# Fitting a helical minibinder to a MoaD family protein

An exposed beta sheet poses a mixed chemical problem. On this target, an archaeal MoaD family protein, the strands present a patch of hydrophobic side chains bordered by charged residues and loop backbone. A binder has to cover the oily part while compensating the polar groups for any water it displaces.

Target sequence: MVRVKLFANFREIAGTRELEIDAESVEELLKKLEESYPEFSRLYEYAIVMVNGRSVDDFSVRLEKNDVVALLPPVSGG

Starting binder, 88 residues long: PSKKEIVKILYEKIKELREKAKARGIDFENYLKKPYKSKEDAYDTYELVDDYNFIKKDYRKYVKSGDEKDLDELQKEMEEFEEKYLNQ

The two are predicted to dock like this:
């Protein structure tokens, strides 16, 4: 299981700040989350995705058991 | 107290929460780009700023609604924020 930390609109839509999900890549994780929360799809273009505290631009990045993925708001929204 | 008086008191208290967090080193404007010594420090900061932003959102919700349930939720969030982040 991969841990997912949800911030901003992700947290609001899901009604929780944290959940666990089975996924082998960031791309798979994002697709599975979108199946549960369709509104997530419109947020992904501008979101910051972090794996274990490091941002990733390449969503094919592989995930391992107990990895922590964070979905954060865009930096330019301030 | 009137609802307008309550709104003013909450506004000042919410502003105070932000100032106390800033005094403890929180950079609300640049926290996503700031280098951190550990991922735990980074995530702790992200959670604090996120909780603060939800307080601001729920403040605006109460101002618009005037609903006592919205006030109760806001006050609970403010108390939890202070206890979790500011009473150390």
């Amino acid at each position: 299981m991969v841990r997912v930390k949800l911030f901003a609109n992700f947290r609001e839509i899901a009604g929780t700040r944290e959940l666990e999900i089975d996924a082998e890549s960031v791309e798979e994780l994002l697709k599975k989350l979108e199946e549960s929360y369709p509104e997530f799809s419109r947020l992904y273009e501008y979101a910051i995705v972090m794996v274990n505290g490091r941002s990733v631009d390449d969503f094919s990045v592989r995930l391992e058991k107990n990895d922590v993925v964070a979905l954060l708001p865009p930096v330019s929204g301030g | 107290p009137s609802k307008k008086e309550i709104v003013k008191i909450l506004y000042e208290k919410i502003k105070e929460l932000r100032e106390k967090a800033k005094a403890r080193g929180i950079d609300f404007e640049n926290y996503l780009k700031k280098p951190y010594k550990s991922k735990e420090d980074a995530y702790d900061t992200y959670e604090l700023v996120d909780d603060y932003n939800f307080i601001k959102k729920d403040y605006r919700k109460y101002v618009k609604s005037g609903d006592e349930k919205d006030l109760d939720e806001l006050q609970k969030e403010m108390e939890e924020f202070e206890e979790k982040y500011l009473n150390q």

Nothing here has been assayed; the structures and all effects on binding are a model's predictions.

The binder makes most of its contacts through its second helix. Its Tyr43 and Tyr46 lie across the sheet, while its Glu47, Asp50, Asp51 and Lys57 pair with opposite charges on the target. Each step makes one or more replacements in the reference, the best design up to that point, and is judged against it.

## The start of helix 2 and the preceding loop

Step 1 combines Lys39Phe + Tyr85Asn. The variant's predicted affinity rises above that of the starting design, making it the reference. Lys39 rests against target Asn52, and the phenylalanine keeps that contact while also reaching target Val68. On the binder's third helix, Tyr85 only grazes target Arg17, and the asparagine has no lasting partner. Extra hydrophobic contact at position 39 is a plausible explanation, but neither replacement can be credited alone.

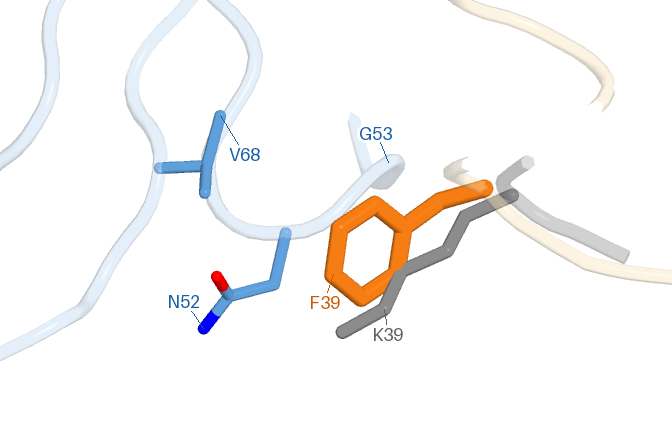
Lys39Phe beside target Asn52, Gly53 and Val68, with the old side chain gray, the new one orange and target residues blue. Only one of the repeated predictions is pictured each time, with dashes for its possible hydrogen bonds; the description keeps to bonds found in a majority of the models.

Step 2, Leu32Arg, is predicted to give a stronger binder and is carried forward. From its place in a binder loop, the leucine merely brushes target Leu72, Pro73 and Val75. Arginine settles against Leu72 and Val75 and hydrogen-bonds to the backbone of Pro73. It probably suits this spot by combining a long hydrocarbon stem with a tip that can donate to a carbonyl oxygen.

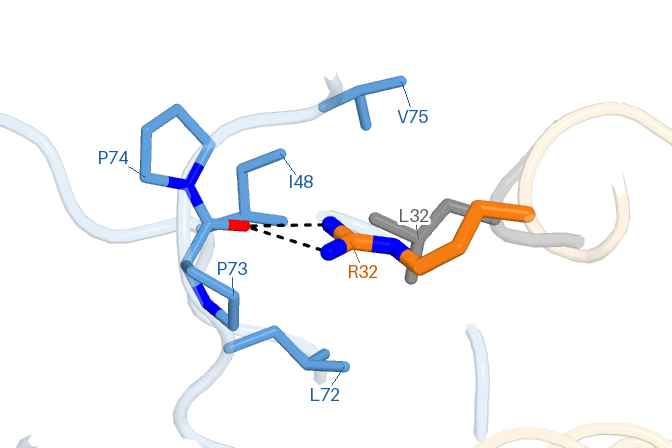
Leu32Arg with target Ile48, Leu72, Pro73, Pro74 and Val75.

## Along the face of helix 2

Step 3 tries Glu47Met. Predicted binding deteriorates sharply, so the glutamate stays. Glu47 forms a salt bridge with target Lys5 and leans on Phe7, though it also sits near the like charge of target Glu18. With methionine, the binder cannot be placed reliably. Removing a polar interaction without supplying another may be the cost.

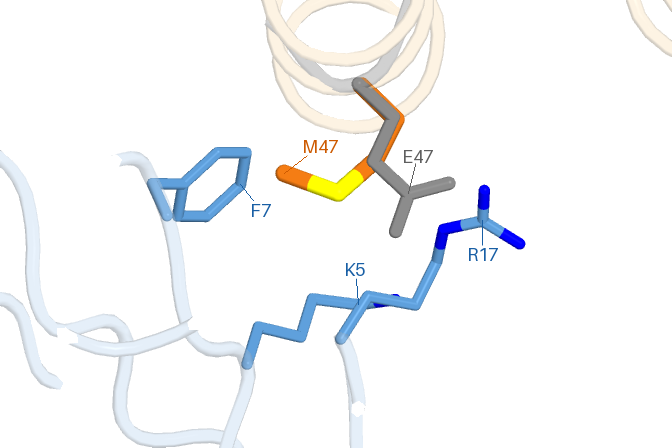
Glu47Met overlaid on the reference pose, with target Lys5, Phe7 and Arg17.

In step 4, the Phe54Gly variant's computed affinity sinks far below the reference. The phenyl ring covers target Ala8, Arg11 and Glu12, and without it no dependable binding arrangement emerges. Glycine offers no side chain to cover that surface, and its flexibility may also loosen the helix.

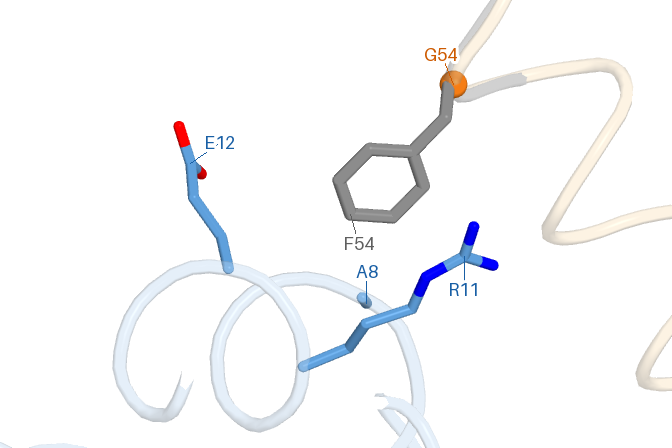
Phe54Gly overlaid on the reference pose, with target Ala8, Arg11 and Glu12.

Step 5, Tyr43Trp, is modelled as a weaker binder and is set aside. The tyrosine touches target Lys5, Val68 and Ala70 and hydrogen-bonds to the backbone of Gly53. Tryptophan keeps Lys5 and Ala70 and adds Phe7, Met50 and Leu72, but gives up Val68 and the hydrogen bond. Binder Phe39 loses Val68 too, suggesting that the bulkier ring disturbs the neighboring fit.

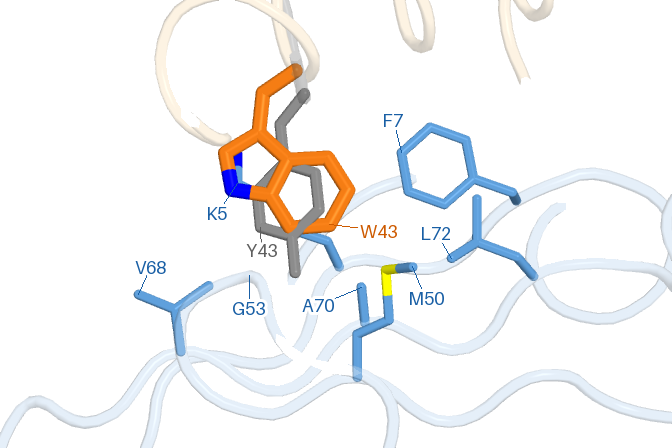
Tyr43Trp among target Lys5, Phe7, Met50, Gly53, Val68, Ala70 and Leu72.

For Phe54Tyr, step 6, binding is expected to deteriorate greatly. Of the phenylalanine's target partners, Ala8, Arg11 and Glu12, tyrosine retains only Arg11, although binder Lys57 gains packing against Glu12. The two rings differ by just a hydroxyl, which may be too bulky or too costly to strip of water here.

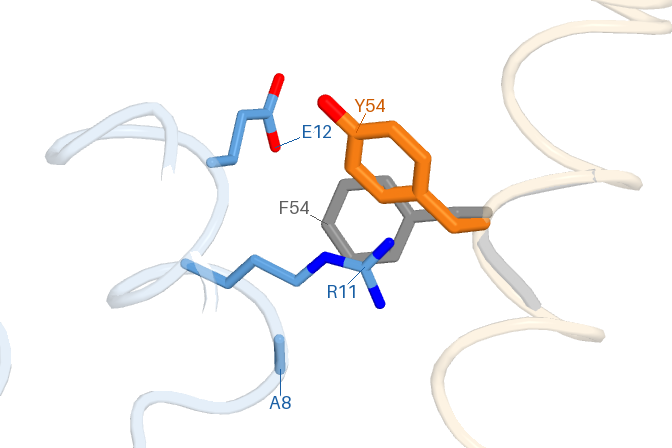
Phe54Tyr beside target Ala8, Arg11 and Glu12.

## The binder loop and the target's arginines

Step 7 is Arg32Ser, whose predicted affinity falls far below the reference. Serine only skims target Val75, losing the arginine's contact with Leu72 and its bond to Pro73. It seems too short to span the gap. A new salt bridge between binder Glu47 and target Arg17 does not make up the difference.

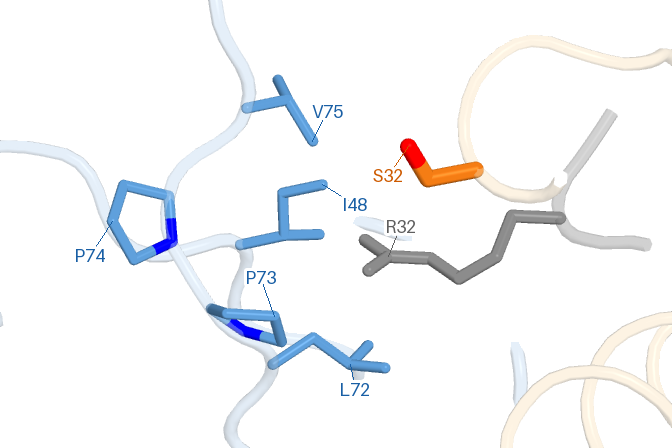
Arg32Ser with target Ile48 and the stretch from Leu72 to Val75.

Step 8, Asp51Leu, gives a much weaker binder in the prediction. The aspartate on helix 2 forms salt bridges with target Arg11 and Arg17, whereas the leucine variant has no well-defined position on the target. Leucine probably leaves this positively charged edge short of a countercharge.

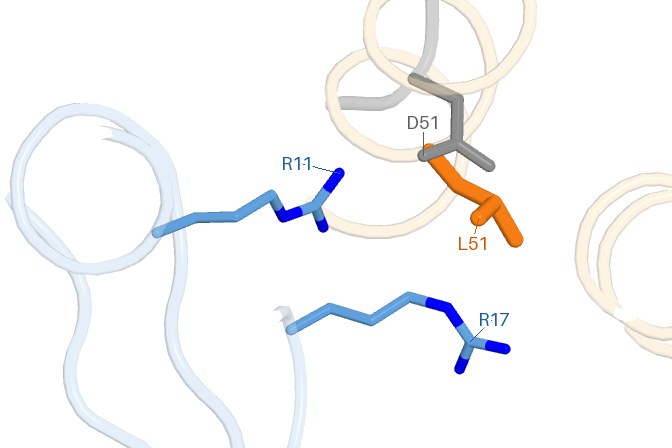
Asp51Leu beside target Arg11 and Arg17.

With Arg32Asp in step 9, modelled binding deteriorates severely. The arginine's hold on target Leu72, Pro73 and Val75 gives way to an uncertain complex. Aspartate is short and, when ionized, cannot donate a hydrogen bond to a carbonyl, so it likely fills neither of arginine's roles.

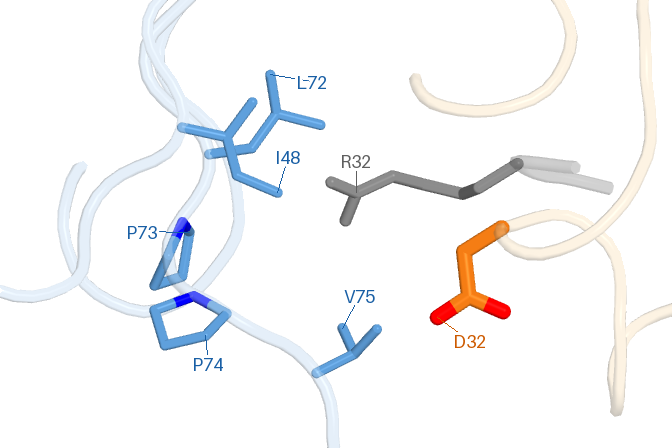
Arg32Asp near target Ile48, Leu72, Pro73, Pro74 and Val75.

In step 10, the Arg32Gln variant's affinity is predicted to drop far below the reference. Glutamine still lies against target Val75, but the contact with Leu72 and the bond to Pro73 are gone. Since its amide can donate hydrogen bonds, the problem may be reach or geometry, or perhaps the missing charge.

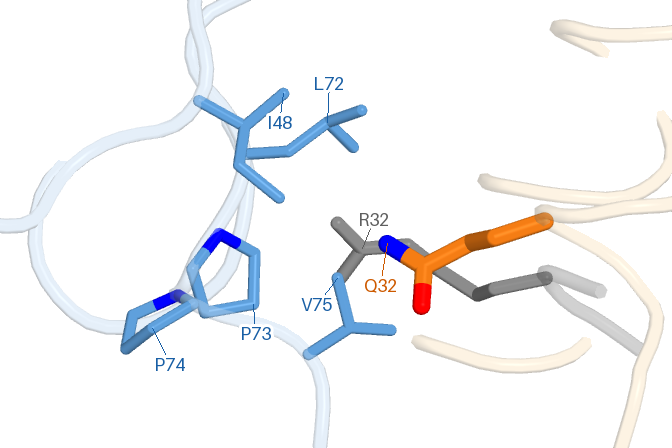
Arg32Gln alongside target Leu72, Pro73, Pro74 and Val75.

## The sheet's center and its flanks

Step 11, Tyr46Ile, is computed to be a far weaker binder. Both side chains touch target Phe7 and Leu72 in the middle of the hydrophobic patch, so the contacts do not explain the result. A flat ring may cover this surface better than a beta-branched side chain, which is also an imperfect fit for a helix.

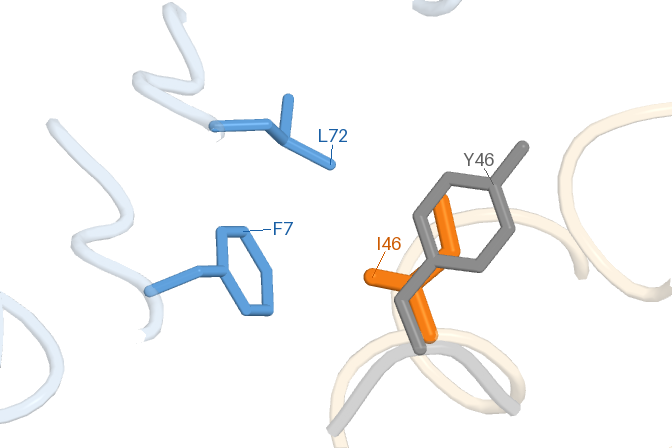
Tyr46Ile against target Phe7 and Leu72.

For step 12, Lys57Glu, predicted binding worsens steeply. The lysine, farther along helix 2, forms a salt bridge with target Glu12, and the variant yields no trustworthy complex. Reversing the charge would put two carboxylates close together, presumably turning attraction into repulsion.

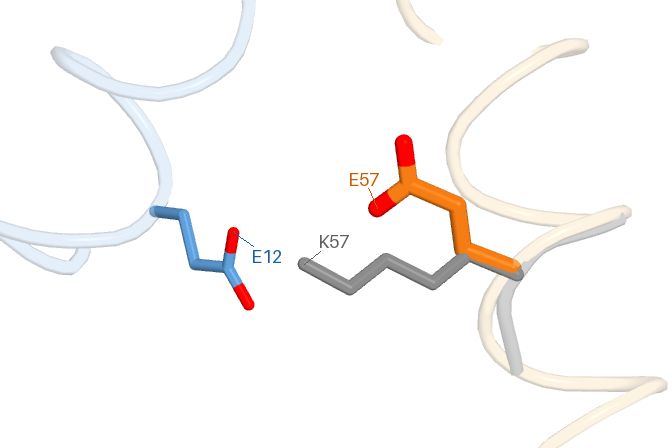
Lys57Glu overlaid on the reference pose, with target Glu12.

Step 13 tests Arg32Glu, and computed affinity sinks far beneath the reference. Where arginine engages target Leu72, Pro73 and Val75, glutamate leaves the binder's placement unresolved. It is longer than aspartate, but its carboxylate is probably just as poor a partner for a backbone carbonyl.

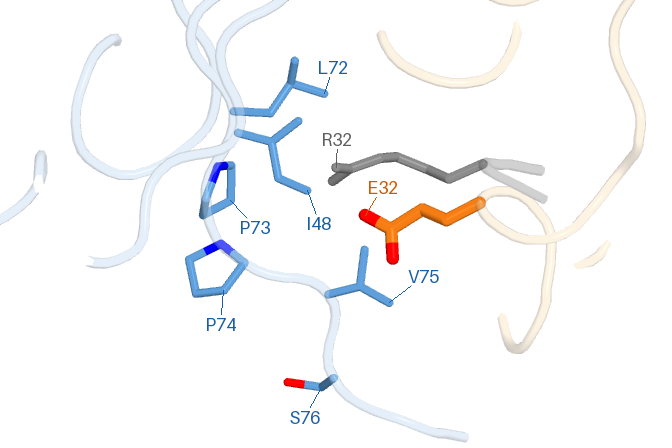
Arg32Glu with target Ile48 and the stretch from Leu72 to Ser76.

Step 14, Glu47Tyr, is predicted to be a stronger binder and becomes the reference. Tyrosine gives up the salt bridge to target Lys5 but lies against Lys5, Phe7, Arg11 and Arg17, and hydrogen-bonds to the backbones of Leu6 and Arg17. The like-charge pairing with target Glu18 also disappears. Nearby, binder Tyr43 gains target Phe7 and loses its bond to Gly53, while binder Asp51 loses its salt bridge to target Arg17.

Methionine also removes the negative charge at position 47, yet fares badly, so relief of repulsion is unlikely to be the whole story. Tyrosine's advantage probably lies in combining broad ring contact with new polar bonds.

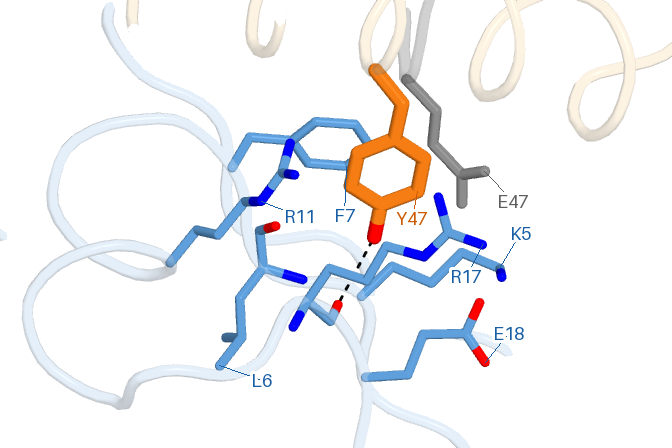
Glu47Tyr among target Lys5, Leu6, Phe7, Arg11, Arg17 and Glu18.

For Phe54Arg in step 15, binding is expected to deteriorate sharply. The ring over target Ala8, Arg11 and Glu12 is removed, and no convincing complex is found. Arginine could in principle pair with Glu12, but it would also bring positive charge toward Arg11, and it may cover the nonpolar parts of these residues less well.

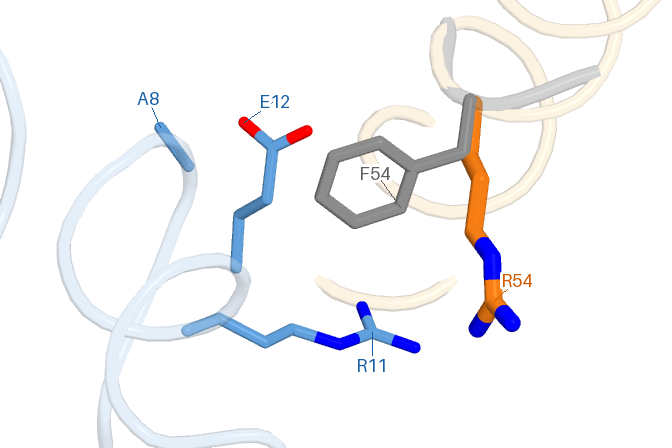
Phe54Arg overlaid on the reference pose, with target Ala8, Arg11 and Glu12.

In step 16, the Tyr46Ser variant's modelled affinity falls far below the reference. With a small polar side chain in place of the ring that meets target Phe7 and Leu72, the binder finds no reliable seat. Together with the isoleucine result, this suggests that neither a hydroxyl nor hydrophobicity alone substitutes for the aromatic surface.

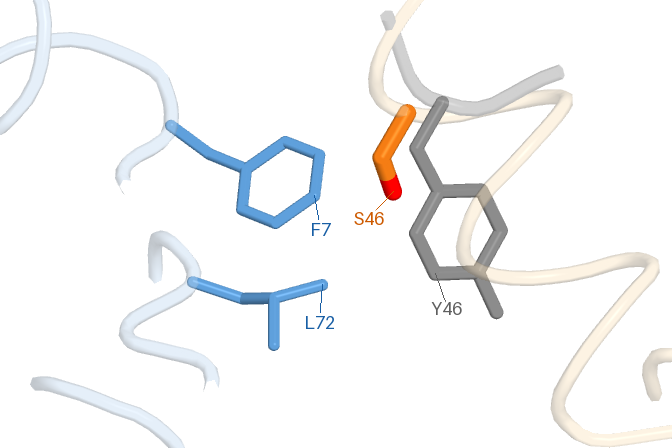
Tyr46Ser beside target Phe7 and Leu72.

## Around the loop and the first turn of helix 2

Step 17, Arg32Asn, is a much weaker binder by prediction. No clear binding geometry replaces the arginine's contacts with target Leu72, Pro73 and Val75. Asparagine carries glutamine's amide on an even shorter stem, consistent with the idea that reach matters here.

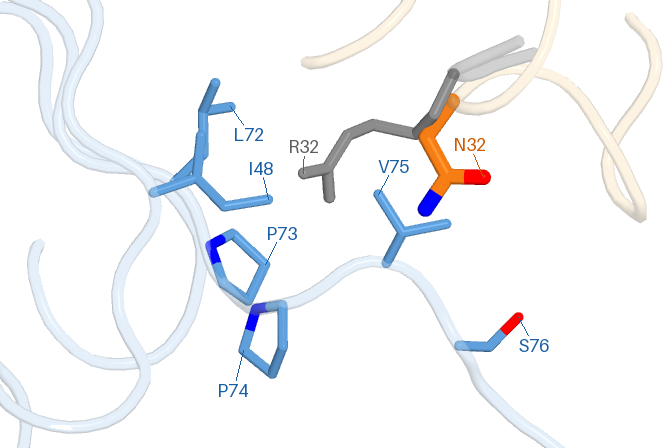
Arg32Asn overlaid on the reference pose, with target Ile48 and Leu72 through Ser76.

For Phe39Leu, step 18, predicted binding improves, and the replacement is kept. In the reference, phenylalanine touches target Asn52, Gly53 and Val68, while leucine touches only Asn52 and Val68. The contacts alone do not account for the gain. Leucine may fit more comfortably at this edge, or help through its greater preference for helices.

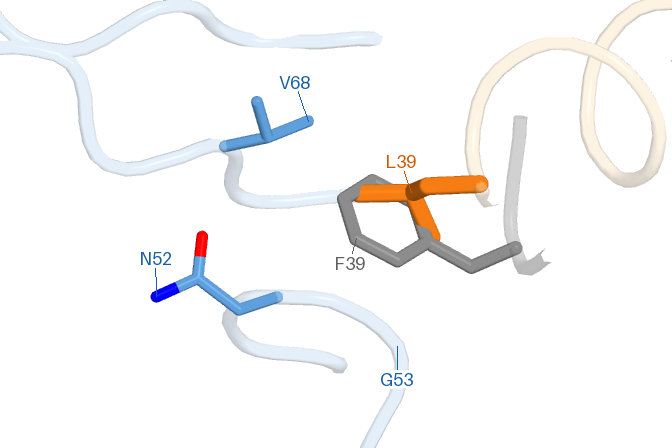
Phe39Leu beside target Asn52, Gly53 and Val68.

Step 19 tries Arg32Glu in a binder that now carries Tyr47 and Leu39. Its predicted affinity sinks far below the reference, so arginine stays. This time the complex can be placed, but glutamate only brushes target Leu72 and Val75 and lacks the bond to Pro73. The mismatch appears to persist despite the changes on helix 2.

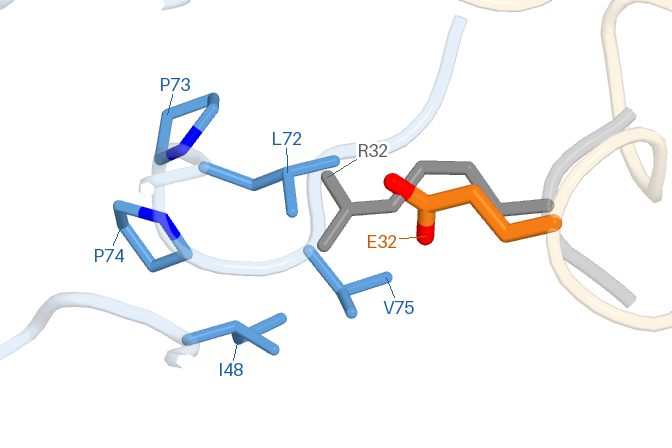
Arg32Glu near target Ile48, Leu72, Pro73, Pro74 and Val75.

## The whole interface

The best design carries Leu32Arg + Lys39Leu + Glu47Tyr + Tyr85Asn. It is predicted to bind far better than the starting design, and its interface is modelled with confidence.

Final sequence: PSKKEIVKILYEKIKELREKAKARGIDFENYRKKPYKSLEDAYDTYYLVDDYNFIKKDYRKYVKSGDEKDLDELQKEMEEFEEKNLNQ

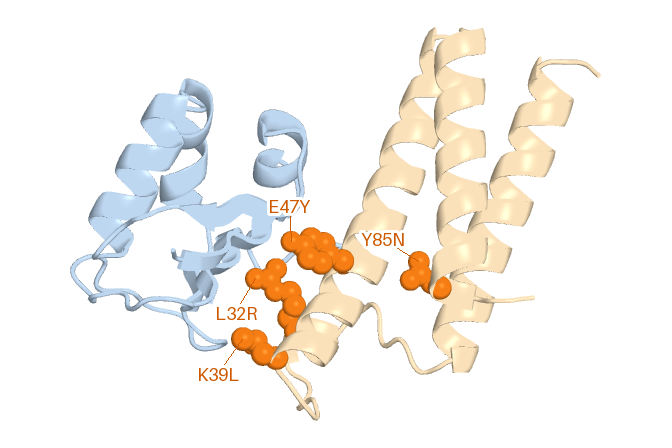
The final complex, with the target pale blue, the binder pale orange and side chains that differ from the start as orange spheres.

The predictions favor an aromatic face on helix 2, with binder Tyr43, Tyr46 and Tyr47 gathered around target Phe7, and binder Phe54 over target Ala8, Arg11 and Glu12. The particular side chain matters. Position 43 prefers tyrosine to the larger tryptophan, and position 46 prefers it to isoleucine or serine. Position 47 does best with a ring that can also bond to target backbone, while position 54 favors plain phenylalanine over tyrosine, arginine or glycine.

Beside those rings, the favored design matches charges: binder Asp50 and Asp51 meet target Arg11, and binder Lys57 meets target Glu12, although Asp50 is never varied. Toward the other end of the site, the predictions favor a medium-sized hydrophobe, leucine, at binder position 39. At position 32 they favor arginine, long enough to lie along target Leu72 and Val75 and bond to the backbone of Pro73.

The replacements to avoid, on these predictions, are shorter polar or acidic side chains at binder position 32, methionine at 47, a hydrophobe in place of Asp51, a reversed charge at 57, and loss of the rings at 46 and 54.